Interviewer: The target is a thioredoxin family protein from Anaerolinea thermolimosa: MNVKILGSGCASCKSMYNDVTRIVARNGWEVEVEYIQDLEKILAYGVMATPVLVVDEKVAMLGRRGSSKIERVLREAIKMQIS

The starting antibody Fv, with heavy (HC) and light (LC) chains each numbered sequentially, is: VH: QVQLQQSGADLVRPGASVKLSCTASGFTFKSFIVHWVKQRPEQGLEWIGRIIPNSGETKYAPKFQDKATLTADTSSNTAYLQLSSLTSEDTAVYYCGRLENIPSWGQGTTLTVSS VL: DIVMTQSQKLMSTSVGDRVSITCKASQILNNSVAWYQQKPGQSPKPLIYLATERYTGVPDRFTGSGSGTDFTLTINNVQSDDLADYFCLQYQSVLRTFGAGTKLELK

The two are predicted to dock like this:
């Protein structure tokens, strides 16, 4: 599973990235996490604001949410890959 | 417990190629991201690249793009590092492993390139 | 490429001391920084991930700190068993890079 955080470097963007990396590490998930700051790459996802959570090339979350919601989104994506 | 067993030490001539192996036990290799790292004597660690065995997707450090080829066989839980056009600069210990979240490293394979 | 610089190649210390090993990144990083210990003839051993978190089984005298470009591994109450090479790793980029390492030895 590939996870990308699209972020401008703002506080909310860094917080989402840090939440994701902590969740992945805490659960021992084999997930590659990338932080994307390139504006052209961000706009290619069709989004107008950051941060954005992208899971396997699909937008999964717009704007920073709580870490429990992030974990639920990632856990569901992992379940769908395994099944 | 996850264990990574690497192939034994190898002595090869300049200009040859070599294929080093890394076999996983204790889990399904498909859920693994396999990293390869080079360590020359009395020097630091260099990241070569990684392979995702389930898809076969690879990424290489620029220095190793024309030197290294990563492959994997999910049926035997084995990842491979092939090094081509060997020179004395390729003399090193080579590690396979997981690096960040659940790290595990093989014991290393010593490769000696000598005329 | 993100360059990780460990300016201290060799540090001499005594048992019981407090030692700080530094790592400077060529650009601002989030939390994806790890620290490894390596003893002669052994594979690298994980110490710290996410800049500050200890891996399971790592003694709490090992502490990771730092943010931005400056990252530090601190060893409190150095033991003889802590004599090793130490190196940082950044994994924010898909292209991983290691610091060159810092050797810790007894005076």
């Amino acid at each position: 599973m590939n996870v990308k955080i699209l972020g401008s470097g703002c506080a909310s963007c860094k917080s989402m990235y840090n939440d994701v990396t902590r969740i992945v590490a805490r659960n021992g998930w084999e997930v590659e996490v990338e932080y994307i700051q390139d504006l052209e790459k961000i706009l290619a996802y069709g989004v107008m604001a950051t941060p954005v959570l992208v899971v396997d090339e699909k937008v999964a979350m717009l704007g920073r949410r709580g870490s429990s919601k992030i974990e639920r989104v990632l856990r569901e994506a992992i379940k769908m890959q395994i099944s | 417990q996850v264990q990574l067993q690497q192939s034994g030490a190898d002595l090869v001539r300049p200009g040859a190629s070599v294929k080093l192996s890394c076999t996983a036990s204790g889990f399904t290799f498909k859920s693994f991201i396999v990293h390869w790292v080079k360590q020359r004597p009395e020097q630091g660690l260099e990241w070569i690249g990684r392979i995702i065995p389930n898809s076969g997707e690879t990424k290489y450090a620029p220095k190793f793009q024309d030197k290294a080829t990563l492959t994997a066989d999910t049926s035997s839980n084995t990842a491979y590092l092939q090094l081509s056009s060997l020179t004395s600069e390729d003399t090193a210990v080579y590690y396979c492993g997981r690096l960040e979240n659940i790290p595990s490293w093989g014991q290393g394979t010593t490769l000696t390139v000598s005329s | 490429d993100i360059v990780m610089t460990q300016s201290q190649k060799l540090m001499s210390t005594s048992v019981g001391d407090r030692v700080s090993i530094t790592c400077k990144a060529s650009q601002i990083l989030n939390n994806s920084v790890a620290w490894y210990q390596q003893k002669p003839g052994q594979s690298p051993k994980p110490l710290i991930y996410l800049a500050t978190e200890r891996y399971t089984g790592v003694p709490d005298r090992f502490t990771g700190s730092g943010s931005g470009t400056d990252f530090t591994l601190t060893i409190n109450n150095v033991q003889s068993d802590d004599l090793a090479d130490y190196f940082c790793l950044q994994y924010q980029s898909v292209l991983r890079t290691f610091g060159a390492g810092t050797k810790l030895e007894l005076k």

Designer: Every structure and outcome here is a computed prediction, not a laboratory measurement.

Interviewer: HC N101, in CDR-H3, rests against target A25 and hydrogen-bonds to the backbone of target W29. Does predicted binding get better or worse with HC N101I?

Designer: Much worse, most likely. Isoleucine contacts target T21, V24 and A25, but the backbone bond disappears, as does LC N31's hold on target N18 and T21. Extra hydrophobic contact apparently cannot replace those polar links.

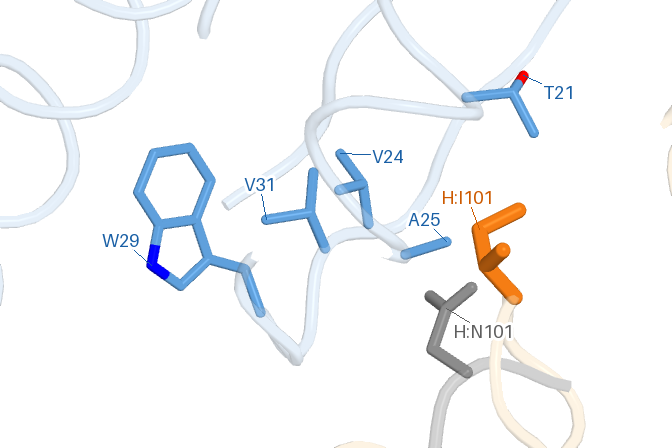
HC N101I near target T21, V24, A25 and W29, with the old side chain gray, the new one orange and target residues blue. Each close-up shows one of several predicted models, with close polar atoms joined by dashes; the text counts only contacts that most of the models share.

Interviewer: Nearby HC L99 has no consistent target contact. Up, down or flat for HC L99P?

Designer: Sharply down in the prediction, with no reliable binding pose. Proline may distort the loop between HC R98 and N101, which both reach the target.

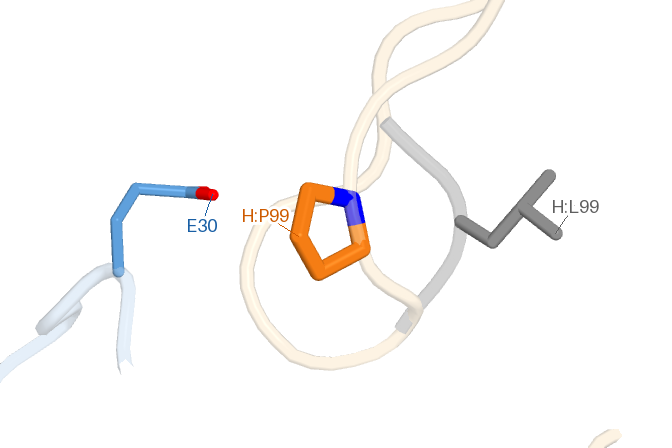
HC L99P, overlaid on the parent's pose, near target E30.

Interviewer: HC R50, in CDR-H2, forms a salt bridge with target E32. Should I expect HC R50K to leave binding intact?

Designer: Expect a large change for the worse. The model cannot place this mutant confidently. Lysine keeps the charge, so arginine's reach and broader hydrogen-bonding group may matter.

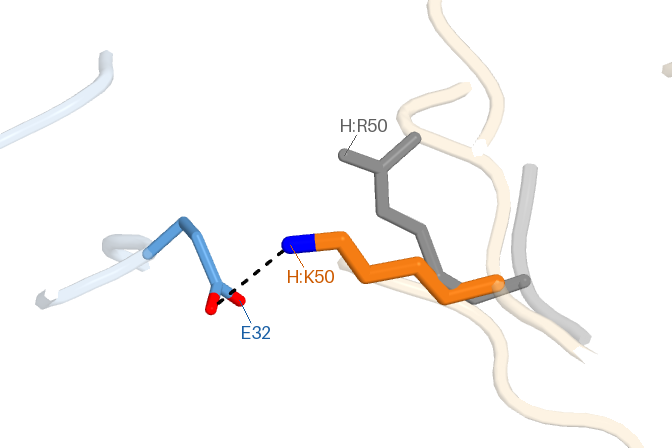
HC R50K beside target E32.

Interviewer: HC R98 forms a salt bridge with target E30. In CDR-L3, LC Q92 grazes target Y17, V33 and Y35, while LC V94 lies against target E32 and E34. What is the net effect of HC R98N + LC Q92I + LC V94N?

Designer: A heavy predicted loss, without a dependable pose. Removing the charge opposite target E30 is a plausible cause, but the mutations cannot be separated.

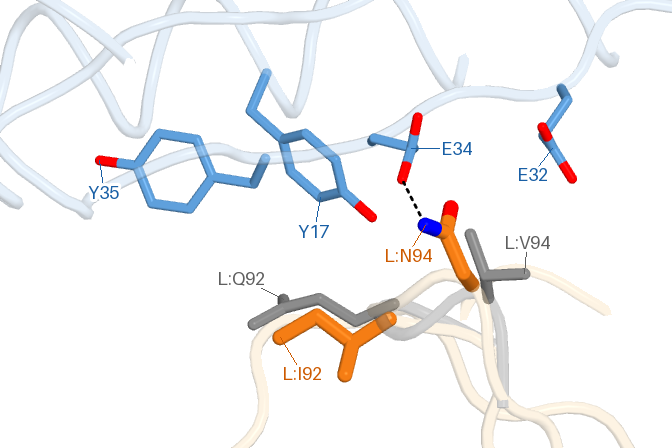
LC V94N + LC Q92I with target Y17, E32, E34 and Y35.

Interviewer: HC N101 bonds to the target backbone, HC I102 touches target G28, and LC N31 contacts target N18 and hydrogen-bonds to T21. What does HC N101D + HC I102L + LC N31S do to affinity?

Designer: It greatly reduces predicted affinity, and no convincing pose emerges. Aspartate lacks asparagine's hydrogen-bond donor and brings negative charge near target E30, though either other mutation could contribute.

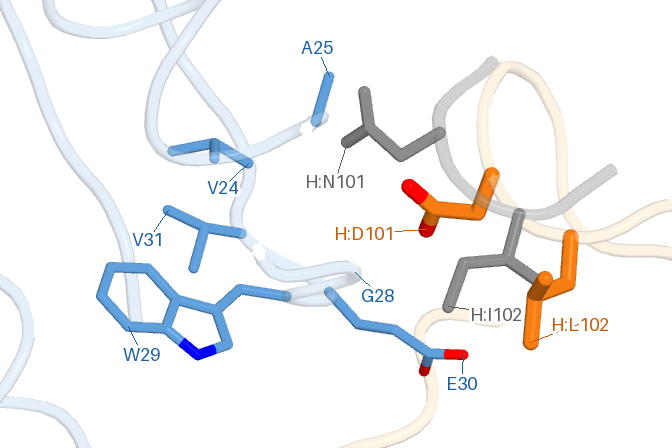
HC N101D + HC I102L near target A25, G28, W29 and E30.

Interviewer: LC S32, in CDR-L1, sits against target Y17 and hydrogen-bonds to it. Better or worse with LC S32F?

Designer: Far worse, the model suggests, with the pose left uncertain. Phenylalanine removes the hydroxyl and probably crowds the target helix.

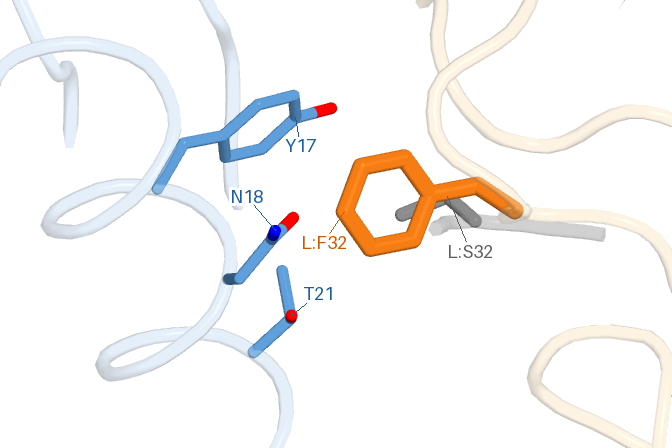
LC S32F beside target Y17, N18 and T21.

Interviewer: HC S31 only brushes target E30, LC S32 bonds to target Y17, and LC R96 has no stable contact. Which way does HC S31P + LC S32Y + LC R96W move binding?

Designer: Steeply down, as computed, with no trustworthy pose. Tyrosine has a hydroxyl but may be too bulky, like phenylalanine. Its share of the loss is unknown.

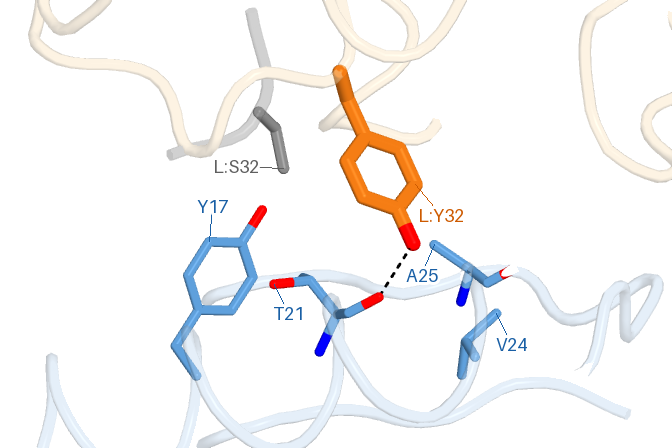
LC S32Y near target Y17, T21, V24 and A25.

Interviewer: HC I102 meets target G28, while LC S32 and, faintly, LC Q92 meet target Y17. Does HC I102N + LC S32F + LC Q92W preserve binding or change it?

Designer: It is predicted to worsen it greatly, and the pose is unresolved. LC S32F does that alone, so we learn little about its companions.

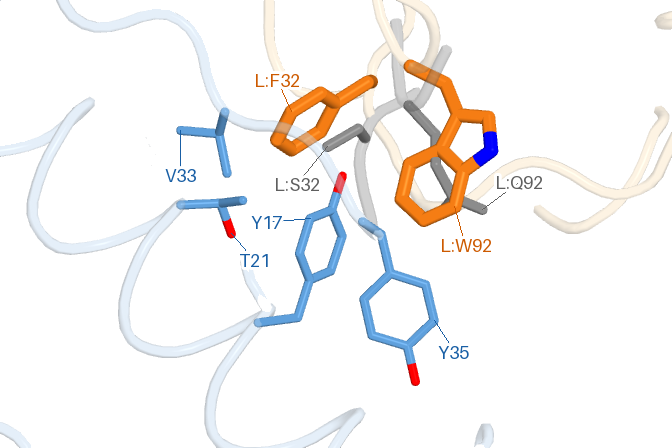
LC Q92W + LC S32F with target Y17, T21, V33 and Y35.

Interviewer: Back to HC N101, which contacts target A25 and the W29 backbone. What is the net effect of HC N101V?

Designer: A large modelled loss, with no credible pose. Like isoleucine and aspartate, valine cannot donate a side-chain hydrogen bond, which suggests the amide matters.

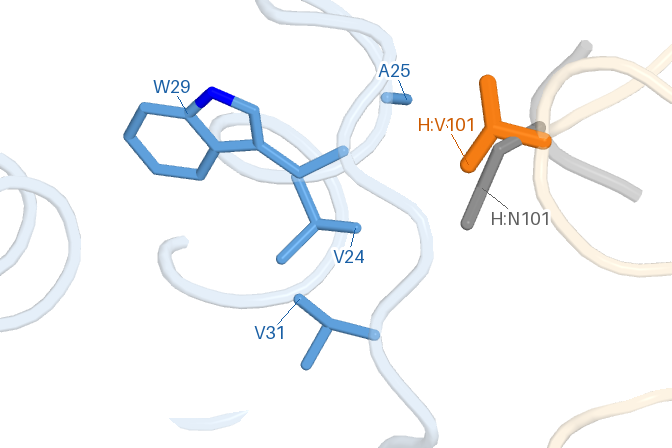
HC N101V among target V24, A25, W29 and V31.

Interviewer: HC R50 pairs with target E32, LC N31 contacts target N18 and T21, and LC Q92 skims target Y17, V33 and Y35. How does HC R50F + LC N31T + LC Q92R affect affinity?

Designer: It lowers predicted affinity. The antibody adopts a different pose, with HC F50 against target L43 and neither new LC residue in lasting contact. Losing polar anchors may release the original arrangement.

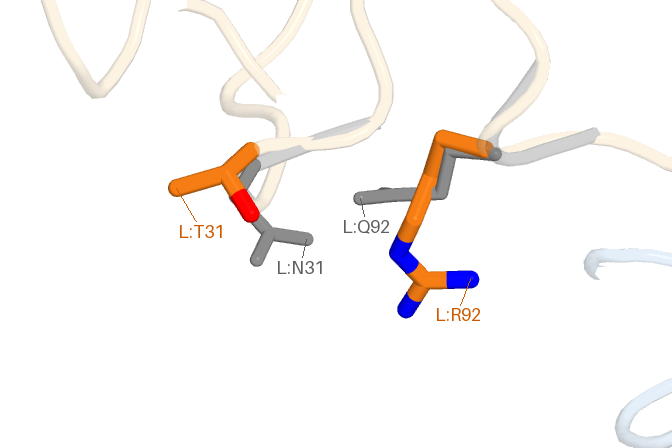
LC N31T + LC Q92R, with the parent overlaid on the mutant's pose and no target residue close enough to draw.

Interviewer: HC I33 makes a backbone hydrogen bond with target E30 and touches E32. LC N30 leans on target Y17, and LC L50 on target T21 and R22. Better or worse with HC I33L + LC N30R + LC L50K?

Designer: Most likely much worse, and no pose is well supported. The new positive charges could be repelled by target K14 and R22, but no mutation is isolated.

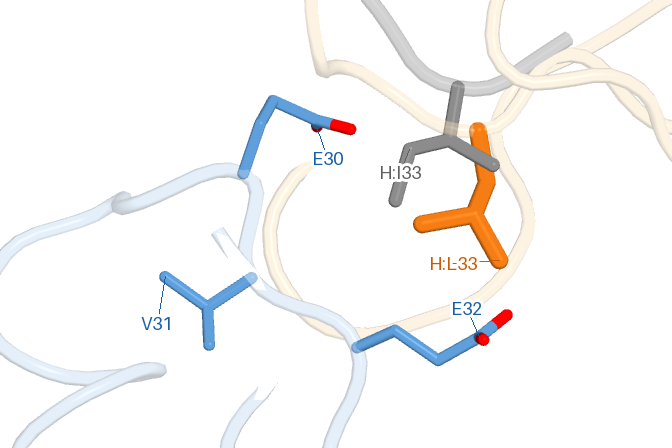
HC I33L, overlaid on the parent's pose, near target E30, V31 and E32.

Interviewer: LC N31 touches target N18 and bonds to T21. Up, down or flat for LC N31G alone?

Designer: Far down in the model, with no settled pose. Glycine removes the side chain facing the helix and may loosen CDR-L1.

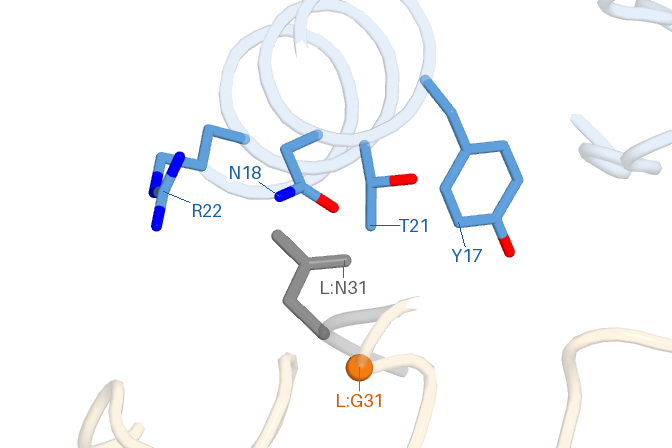
LC N31G facing target Y17, N18, T21 and R22.

Interviewer: HC F32 scarcely reaches target E30, HC N54 has no regular contact, and LC N30 rests on target Y17. Should I expect HC F32A + HC N54Y + LC N30L to change binding?

Designer: Yes, for the better in the prediction, so this becomes the parent. HC Y54 lies against target Q81 and hydrogen-bonds to it. LC L30 contacts target K14, Y17 and Y35, while HC A32 remains marginal. HC I33 also gains target V31, and LC N31 now hydrogen-bonds to target N18. Tyrosine's reach and leucine's fit against aromatic rings could both help, but the credit belongs to the set.

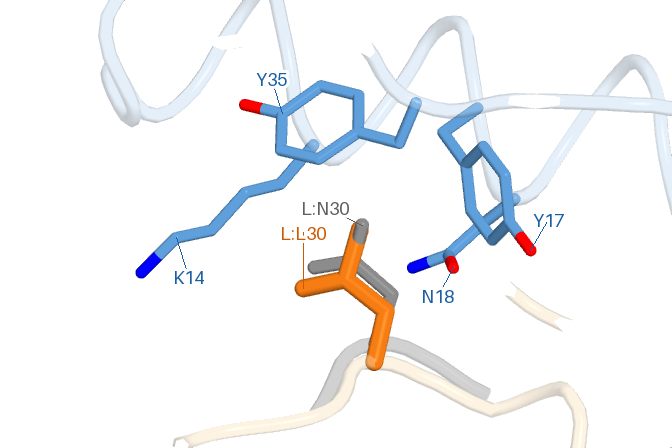
LC N30L with target K14, Y17, N18 and Y35.

Interviewer: HC P53, in CDR-H2, has no persistent target contact. What is the net effect of HC P53V on this parent?

Designer: A predicted gain, and it is carried forward. Valine makes no steady contact either, but neighboring HC Y54 now reaches target M1. Replacing proline may let the loop position that tyrosine better.

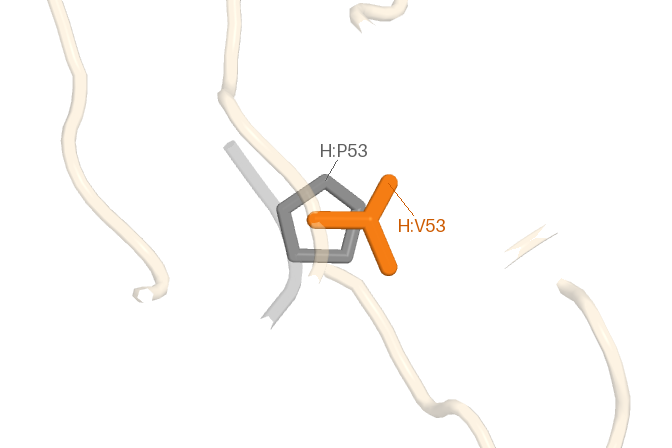
HC P53V, with no target residue close enough to draw.

Interviewer: HC R50 and R98 form salt bridges with target E32 and E30, respectively, and LC N31 bonds to target N18 and T21. What does HC R50K + HC R98L + LC N31K do to affinity?

Designer: It cuts predicted affinity sharply. HC K50 keeps its salt bridge, but HC L98 merely touches target E30 and LC K31 hardly reaches target N18. LC R96 loses the salt bridge it makes with target E32 in this parent, and HC N101 gains contact with target G28 but loses a bond to the target V31 backbone. The polar network seems to weaken broadly.

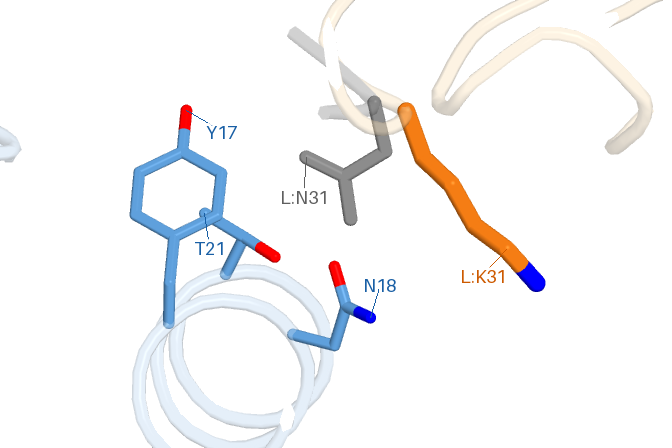
LC N31K near target Y17, N18 and T21.

Interviewer: Which design is best overall?

Designer: The one carrying HC F32A + HC P53V + HC N54Y + LC N30L. It has a confidently modelled interface and far better predicted binding than the start: VH: QVQLQQSGADLVRPGASVKLSCTASGFTFKSAIVHWVKQRPEQGLEWIGRIIVYSGETKYAPKFQDKATLTADTSSNTAYLQLSSLTSEDTAVYYCGRLENIPSWGQGTTLTVSS VL: DIVMTQSQKLMSTSVGDRVSITCKASQILLNSVAWYQQKPGQSPKPLIYLATERYTGVPDRFTGSGSGTDFTLTINNVQSDDLADYFCLQYQSVLRTFGAGTKLELK

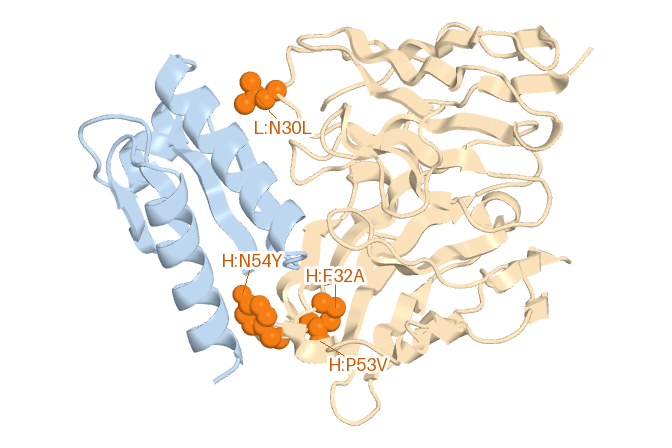
The final complex, with the target pale blue, the binder pale orange and side chains that differ from the start as orange spheres.

Interviewer: What does this target want from a binder?

Designer: The predictions favor arginines facing its acidic strand: HC R98 at target E30, and HC R50 and LC R96 at target E32. They favor asparagine at HC 101 for the backbone of target W29 and V31, asparagine at LC 31 for target N18 and T21, and a small serine at LC 32 for target Y17.

Around that polar core, the best model places hydrophobic side chains at HC 33 and 102 and LC 30, 50 and 94. HC Y54, beside a valine at HC 53, extends the interface to target M1, D56 and Q81.

The predictions argue against aromatic bulk at LC 32, proline at HC 99, and replacing the anchoring asparagines or arginines, even with lysine at HC 50.